Scientist: This site mixes acidic and polar side chains with exposed backbone and a few small hydrophobic patches. How does a nanobody grip a surface where so many groups are content to bond with water? The target is a DUF7344 domain-containing protein from Salinigranum halophilum.

The target sequence is: MSSTSGSNRTQLPTGEVDLTADELFSVLSDRRRRCVLSALYREDDQLTRESLTAELAHGTQDDPREAAVHLHHLVLPKLEGTTLVSCPNEELVALTSDGSSVATWLDAVT

The starting nanobody is: QVQLQESGGGLVQPGGSLRLSCAASGTNVRLYNMGWYRQAPGKERELVASISSRGRTVYAESVEGRFTISRDNVKNTLYLQMNSLKPEDTAMYYCRDFDTKSWGQGTQVTVSS

Predicted starting complex, target first:
């Protein structure tokens, strides 16, 4: 495998989202947050927390209980604090259009 | 920015139907991830239905099989078809744009004999 450097795909989407580059780097520095964004993107932008927990557990090889704790206490609070994710209620997580832009970029560079 | 206006509420008998509309306006309007909520007097606002950009829908258990969320991206309008209405569906209904976190003003649905 080799990294592919496409002009549009290797640049942070700072012009497309309501986040600075520093904010994007901060959010994307955690592999669990990247996993959640990618899972939402793959699964048509909306997942229940139960389904997202399963995706996170699989993607990080954590047991499901640890994944649920991390999702609830660490991962979602940080993502909700940005424009990338919205939580319509306690059970549903939604990828915003900003989140979709970031997830597209993540898919292209990883 | 998106501005949302609900309509279509009213008084209906149990077992009846209503179709709610949520018209979106503003600059560069796109109905991406959207939802309908309701709030009965003295209760918290609750999610009733949501629809993703790709059309995936999620419903509250209490309305599954009776309500259908849909959207028309040509008209920039979100819909909630409500069938087999029950008195417990009585509430103020709101639409929400999950991208902007914007709310509409609400439309009242009252189900009573």
């Amino acid at each position: 495998m080799s990294s592919t450097s496409g002009s549009n795909r290797t640049q942070l989407p700072t012009g497309e989202v309501d986040l600075t580059a520093d904010e994007l780097f901060s959010v994307l520095s955690d592999r669990r947050r990247r996993c959640v964004l990618s899972a939402l993107y793959r699964e048509d932008d909306q997942l229940t927390r139960e389904s997202l927990t399963a995706e996170l557990a699989h993607g990080t090889q954590d047991d499901p209980r640890e994944a649920a704790v991390h999702l609830h206490h660490l991962v979602l609070p940080k993502l909700e604090g940005t424009t990338l994710v919205s939580c319509p209620n306690e059970e549903l997580v939604a990828l915003t259009s900003d989140g979709s832009s970031v997830a597209t970029w993540l898919d292209a560079v990883t | 920015q998106v501005q949302l206006q609900e309509s279509g509420g009213g008084l209906v008998q149990p077992g009846g139907s209503l179709r709610l509309s949520c018209a979106a306006s503003g600059t560069n309007v796109r109905l991406y991830n959207m939802g309908w909520y309701r709030q009965a007097p003295g209760k918290e606002r609750e999610l009733v239905a949501s629809i993703s950009s790709r059309g995936r829908t999620v419903y509250a258990e209490s309305v599954e099989g009776r309500f259908t969320i849909s959207r028309d991206n040509v008209k920039n309008t979100l819909y909630l078809q409500m069938n087999s209405l029950k008195p417990e569906d009585t509430a103020m209904y709101y639409c929400r744009d999950f991208d902007t976190k914007s709310w509409g003003q609400g439309t009242q649905v009252t189900v009573s004999s």

Colleague: Every structure and outcome here is computed, so each statement about binding is a prediction from a model of the interface. Numbering runs sequentially along each chain, without an antibody scheme.

At the start, the binder's CDR2 meets the target's Asp44, Asp45 and Gln46. CDR1 reaches the target's Leu95 and Ser97, CDR3 meets Pro88, Thr96 and Ser97, and the framework lies against Pro88 and Asn89.

Scientist: What does Y32R do in CDR1?

Colleague: It ranks lower than the starting sequence, which stays the parent. The binder's Tyr32 rests against the target's Ser97, whereas arginine only grazes it. Elsewhere, the binder's Tyr37 gains contact with the target's Pro88, but its Ser52 loses a hydrogen bond to the backbone of the target's Asp44. The cost may come from this wider readjustment as well as the missing ring.

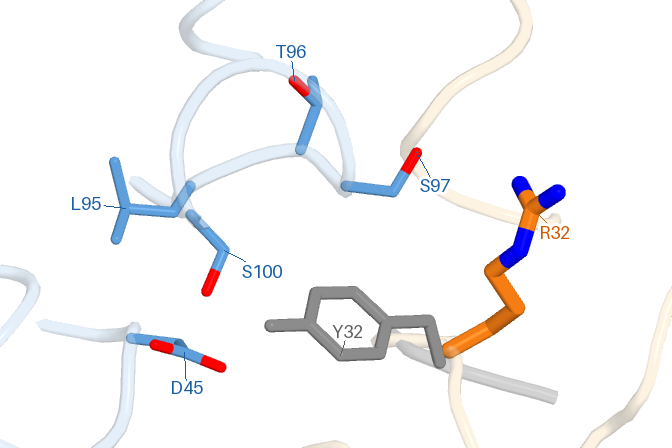
Y32R is shown near the target's Leu95, Thr96 and Ser97, with the old side chain gray, the new one orange and target residues blue. Only one of the repeated predictions is pictured each time, with dashes for its possible hydrogen bonds; only those that persist from model to model count as bonds in the text.

Scientist: And F98M/K101L in CDR3?

Colleague: That mutant ranks far lower and is dropped. In the parent sequence, the binder's Phe98 lies against the target's Pro88, while its Lys101 brushes the target's Glu80, Thr82, Val85 and Ser86. The mutant has no reliable docked arrangement. Aromatic rings stack well on proline, and flexible methionine may be a poor substitute, though the leucine could also matter.

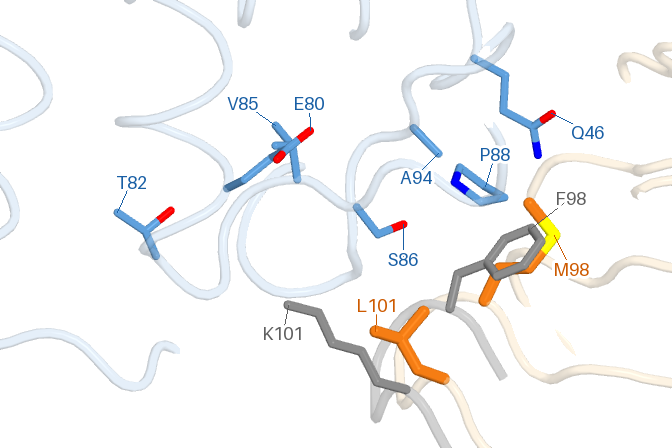
F98M/K101L is shown with the target's Glu80, Ser86, Pro88 and Ala94.

Scientist: How does R54Y fare in CDR2?

Colleague: It is predicted to bind much more weakly, so the arginine stays. The binder's Arg54 lies along the target's Asp44, forms a salt bridge with it and hydrogen-bonds to the backbone of the target's Tyr41. With tyrosine, the complex becomes uncertain. A neutral ring probably cannot replace a long, positively charged hydrogen-bond donor beside this acidic loop.

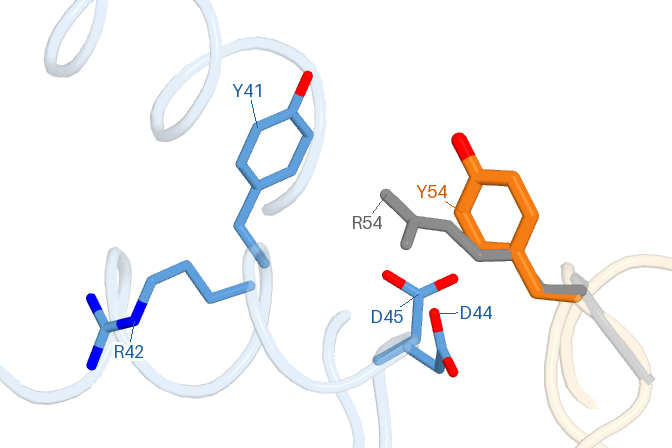
R54Y is laid onto the earlier design's pose beside the target's Tyr41, Asp44 and Asp45.

Scientist: What about F98G/K101D?

Colleague: It ranks far below the parent sequence and is not kept. No dependable binding mode emerges. Glycine removes the ring that covers the target's Pro88 and loosens the loop, while aspartate brings a negative charge near the target's Glu80. Either could hurt.

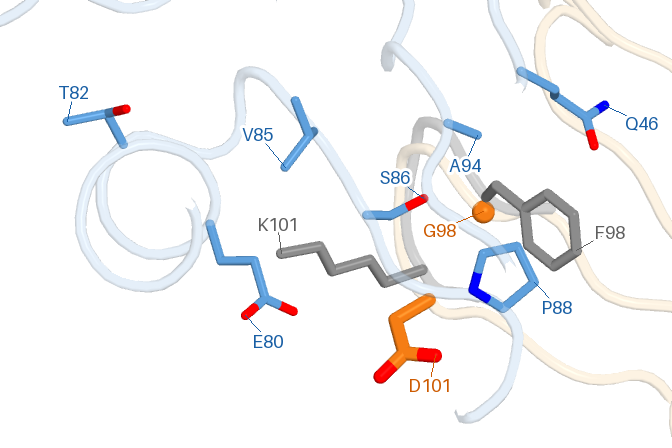
F98G/K101D is shown with the target's Glu80, Val85, Ser86 and Pro88.

Scientist: Back in CDR1, what comes of Y32Q/N33D?

Colleague: Predicted binding is much weaker, and the parent sequence stands. The binder's Tyr32 contacts the target's Ser97, and its Asn33 hydrogen-bonds to the backbone of the target's Leu95. The mutant cannot be placed with confidence. Aspartate lacks asparagine's side-chain donor and might repel the target's nearby Asp45, but the tyrosine is lost too, so the cause is unresolved.

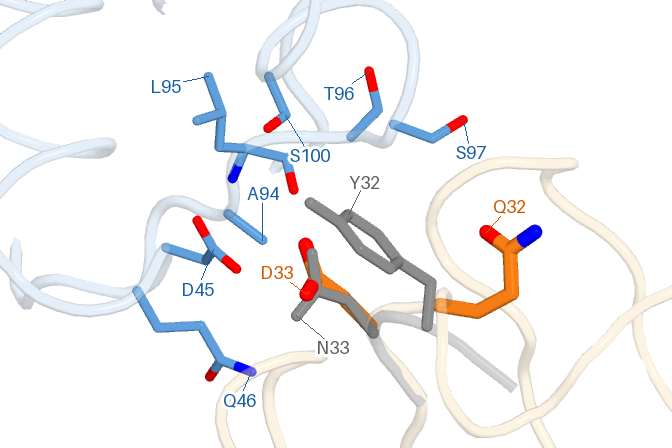
Y32Q/N33D is laid onto the earlier design's pose near the target's Asp45, Leu95 and Ser97.

Scientist: And S50L/I51N at the base of CDR2?

Colleague: This pair ranks far lower and is discarded. The binder's Ser50 hydrogen-bonds to the target's Gln46, which its Ile51 only skims. The mutant's position on the target is unclear. Leucine is bulkier than serine and cannot make that bond. Isoleucine here usually faces the nanobody core, so asparagine might also unsettle the loop.

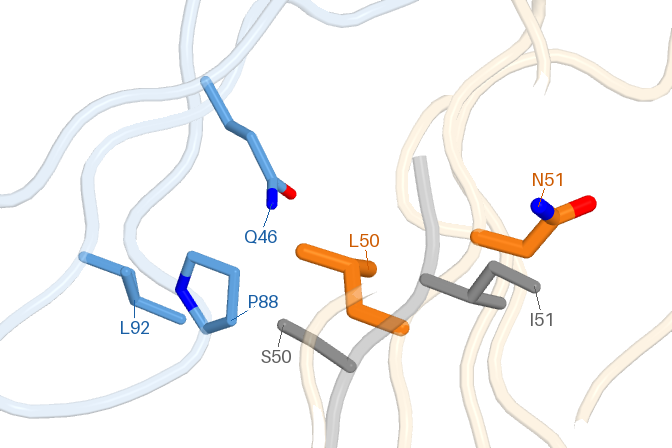
S50L/I51N is shown with the target's Gln46, Pro88 and Leu92.

Scientist: What happens with N33A/K101Q?

Colleague: It ranks higher and becomes the parent sequence. The binder's Ala33 gives up asparagine's bond to the target's Leu95 backbone, keeping only a light touch. Its Gln101 replaces lysine's glancing contacts with a hydrogen bond to the target's Ser86. Meanwhile, the target's Asp45 gains contact with the binder's Arg54 and loses a hydrogen bond to the binder's Ser53.

The new glutamine bond may help, or alanine may let the surfaces settle together. Neither swap can take the credit alone.

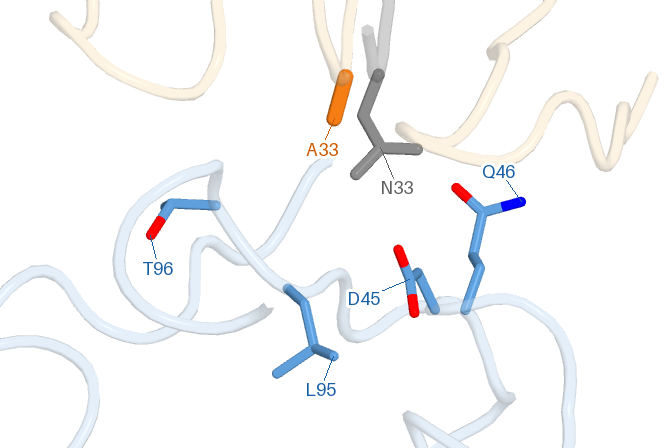
N33A is shown beside the target's Asp45, Gln46, Leu95 and Thr96.

Scientist: On that parent, what does S50N/R54Q do?

Colleague: The mutant is predicted to bind far more weakly and is set aside. It yields no trustworthy complex. Glutamine cannot form the salt bridge that the binder's Arg54 makes with the target's Asp44, which fits the result with tyrosine. Asparagine may also be the wrong size to reproduce the bond from the binder's Ser50 to the target's Gln46.

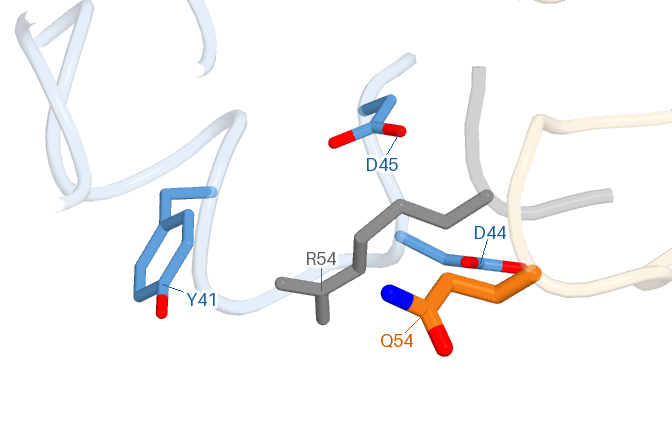
R54Q is shown with the target's Tyr41, Asp44 and Asp45.

Scientist: And S50N/D99L?

Colleague: It ranks much lower, leaving the parent sequence unchanged. The binder's Asp99 lies against the target's Thr96 and Ser97 and hydrogen-bonds to both the backbone and side chain of that serine. The mutant's docking is too uncertain to show what leucine does. Both mutants carrying S50N fall sharply, which makes that swap a suspect, although it never appears alone.

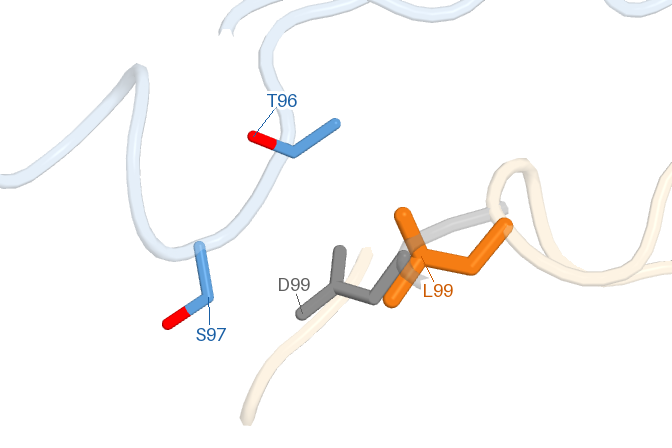
D99L is shown beside the target's Thr96 and Ser97.

Scientist: How about Y32R/S53G?

Colleague: It ranks about level with the parent sequence and is not adopted. The binder's Arg32 again has only a faint contact with the target's Ser97. Its Ser53 has just marginal contacts with the target's Asp45 and Leu95 to Ser97, and glycine retains the one with Asp45. The backbone of the binder's Arg54 gains a hydrogen bond to Asp45, perhaps offsetting the lost ring contact. The cost of Y32R seems to depend on its surroundings.

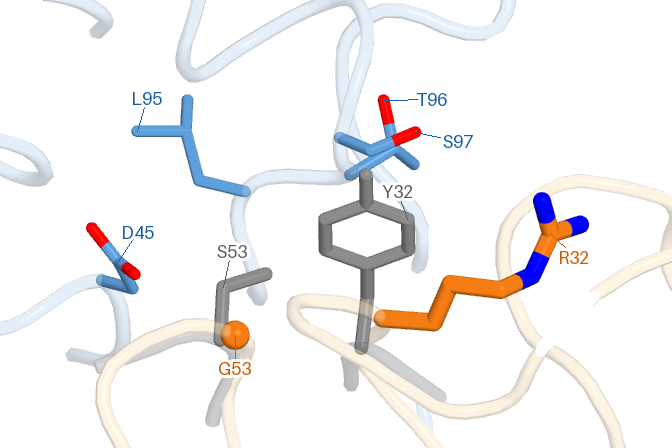
Y32R/S53G is shown with the target's Asp45, Leu95, Thr96 and Ser97.

Scientist: What does D99I do on its own?

Colleague: It is predicted to bind more tightly and is carried forward as the parent sequence. Like aspartate, the binder's Ile99 sits against the target's Thr96 and Ser97. Its own backbone now supplies the hydrogen bonds to Ser97, reaching both the backbone and side chain. Isoleucine may suit the spot because it covers the threonine without burying a charge, and its branching favors an extended backbone. Leucine's result, confounded by S50N, neither confirms nor refutes that.

The interface shifts elsewhere too. The binder's Ala33 now nestles against the target's Asp45 and bonds to it through its backbone. The binder's Ser52 switches from the backbone of the target's Asp44 to its side chain. The binder's Tyr32 loses its contact with the target's Ser97, and its Arg54 loses the bond to the target's Tyr41.

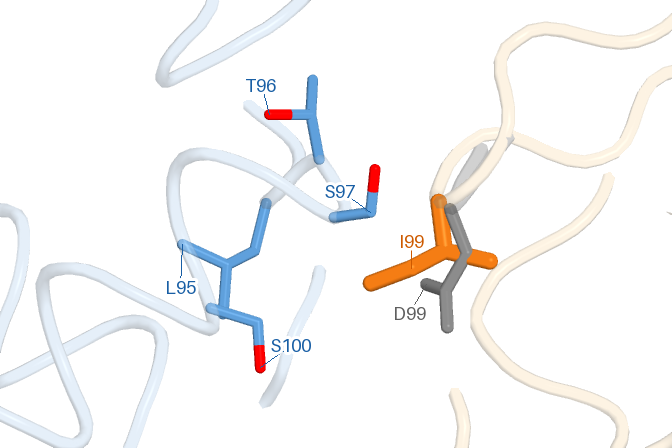
D99I is shown with the old binder laid onto the new pose, near the target's Leu95, Thr96 and Ser97.

Scientist: What about S52A?

Colleague: It ranks far lower, so serine stays. The binder's Ser52 hydrogen-bonds to the target's Asp44, and with alanine no convincing complex forms in the prediction. Since the swap removes only a hydroxyl, that bond is probably important.

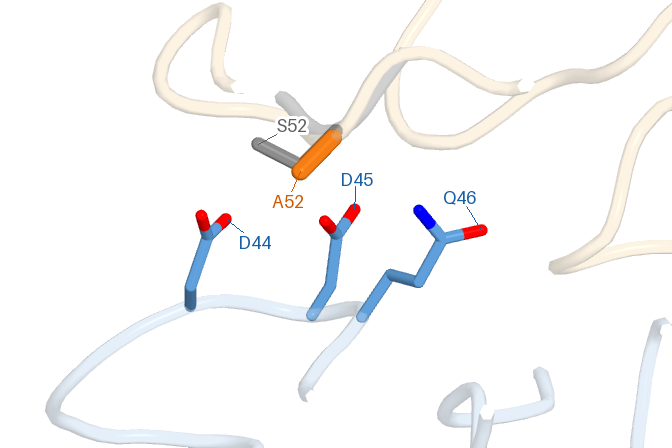
S52A is laid onto the earlier design's pose beside the target's Asp44, Asp45 and Gln46.

Scientist: And A33P?

Colleague: Much weaker binding is predicted, and alanine is retained. The binder's Ala33 fits against the target's Asp45 and makes a backbone hydrogen bond to it, while the proline mutant has no well-defined placement. Proline lacks a backbone NH to offer a carboxylate, and its ring may also distort CDR1.

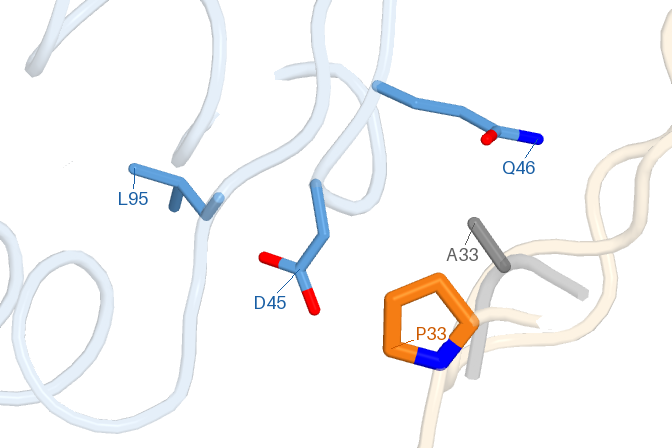
A33P is shown with the target's Asp45, Gln46 and Leu95.

Scientist: How does F98W compare?

Colleague: It ranks far beneath the parent sequence and is not kept. The binder's Phe98 now contacts the target's Pro88 and Ala94, whereas tryptophan leaves the docking unresolved. An aromatic ring alone seems insufficient. Together with the methionine and glycine mutants, each carrying another swap, this suggests a space that suits phenylalanine's size and shape.

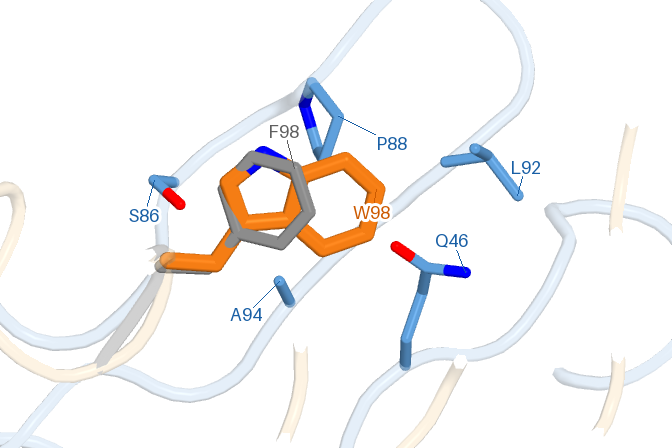
F98W is laid onto the earlier design's pose near the target's Pro88, Leu92 and Ala94.

Scientist: What comes of V58S?

Colleague: The mutant is predicted to bind much more weakly, so valine remains. The binder's Val58 makes a hydrophobic contact with the target's Leu92. With serine, the arrangement of the two proteins is in doubt. A smaller, polar side chain probably leaves that leucine poorly covered.

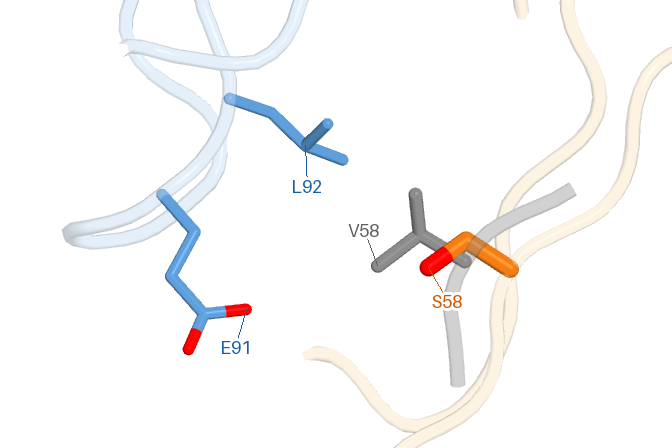
V58S is shown beside the target's Glu91 and Leu92.

Scientist: And S52Q/S53K?

Colleague: It ranks much lower and is passed over. The binder's Ser52 bonds to the target's Asp44, and its Ser53 now bonds to the target's Asp45 through both backbone and side chain. The mutant finds no credible fit. Lysine offers a complementary charge, but these longer side chains may overshoot partners that serines reach at close range. Their separate effects are unknown.

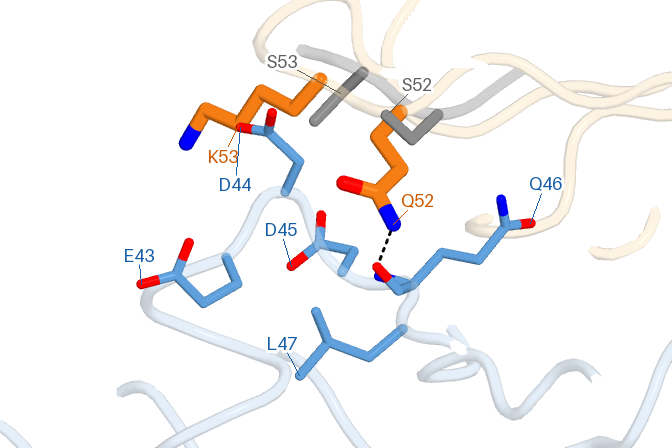
S52Q/S53K is shown with the target's Glu43, Asp44, Asp45 and Gln46.

Scientist: What does Y32R/A33H do?

Colleague: Predicted binding is far weaker, and the parent sequence holds. The binder's Tyr32 only brushes the target's Asp45, while its Ala33 sits snugly against it. The mutant cannot be docked reliably. Y32R costs less in its other appearances, so crowding by histidine is a plausible cause, though the parent differs and the swap is not isolated.

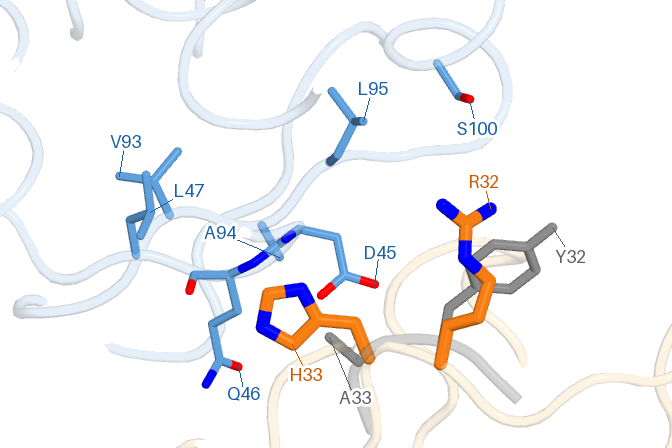
Y32R/A33H is laid onto the earlier design's pose near the target's Asp45, Gln46 and Leu95.

Scientist: Which design is best overall?

Colleague: The one carrying N33A/D99I/K101Q. It ranks far higher than the start, with moderate confidence in its predicted interface.

Its sequence is: QVQLQESGGGLVQPGGSLRLSCAASGTNVRLYAMGWYRQAPGKERELVASISSRGRTVYAESVEGRFTISRDNVKNTLYLQMNSLKPEDTAMYYCRDFITQSWGQGTQVTVSS

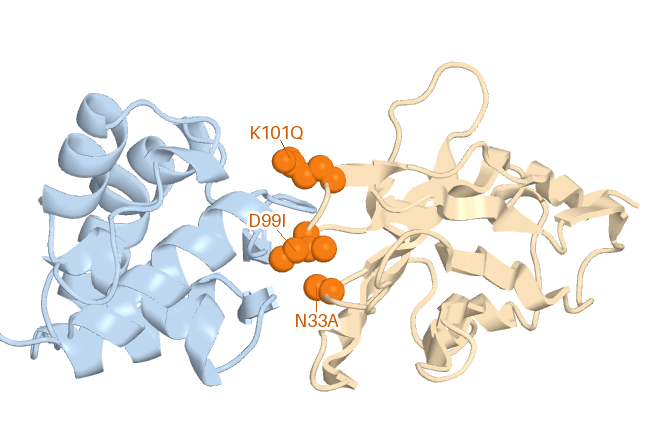
The final complex shows the target in pale blue and the binder in pale orange, with side chains that differ from the start as orange spheres.

Scientist: So what does this target want from a binder?

Colleague: Around the target's Asp44, Asp45 and Gln46, the predictions favor short hydrogen-bonding side chains, the binder's Ser50, Ser52 and Ser53, plus a small Ala33 with its backbone available. They also favor long, positive side chains there. In the final model, the binder's Arg54 bonds to the backbone of the target's Arg42 and Glu43, while its Arg56 makes the salt bridge to Asp44.

The hydrophobic patches favor closely fitted partners. The binder's Phe98 covers the target's Pro88 and Ala94, with framework Tyr37 and Leu47 also meeting Pro88, and its Val58 covers the target's Leu92. The binder's Ile99 lies on the target's Thr96 and bonds through its backbone to Ser97. The binder's Gln101 ends up against Thr96 too, though its own contribution is uncertain.

On the binder, the predictions argue against removing the Ser52 hydroxyl or the Arg54 charge, putting proline at 33, enlarging Phe98 or putting a small polar residue at 58. More tentatively, since those swaps come in pairs, they disfavor bulk or negative charge at 33 and longer side chains at 50, 52 and 53.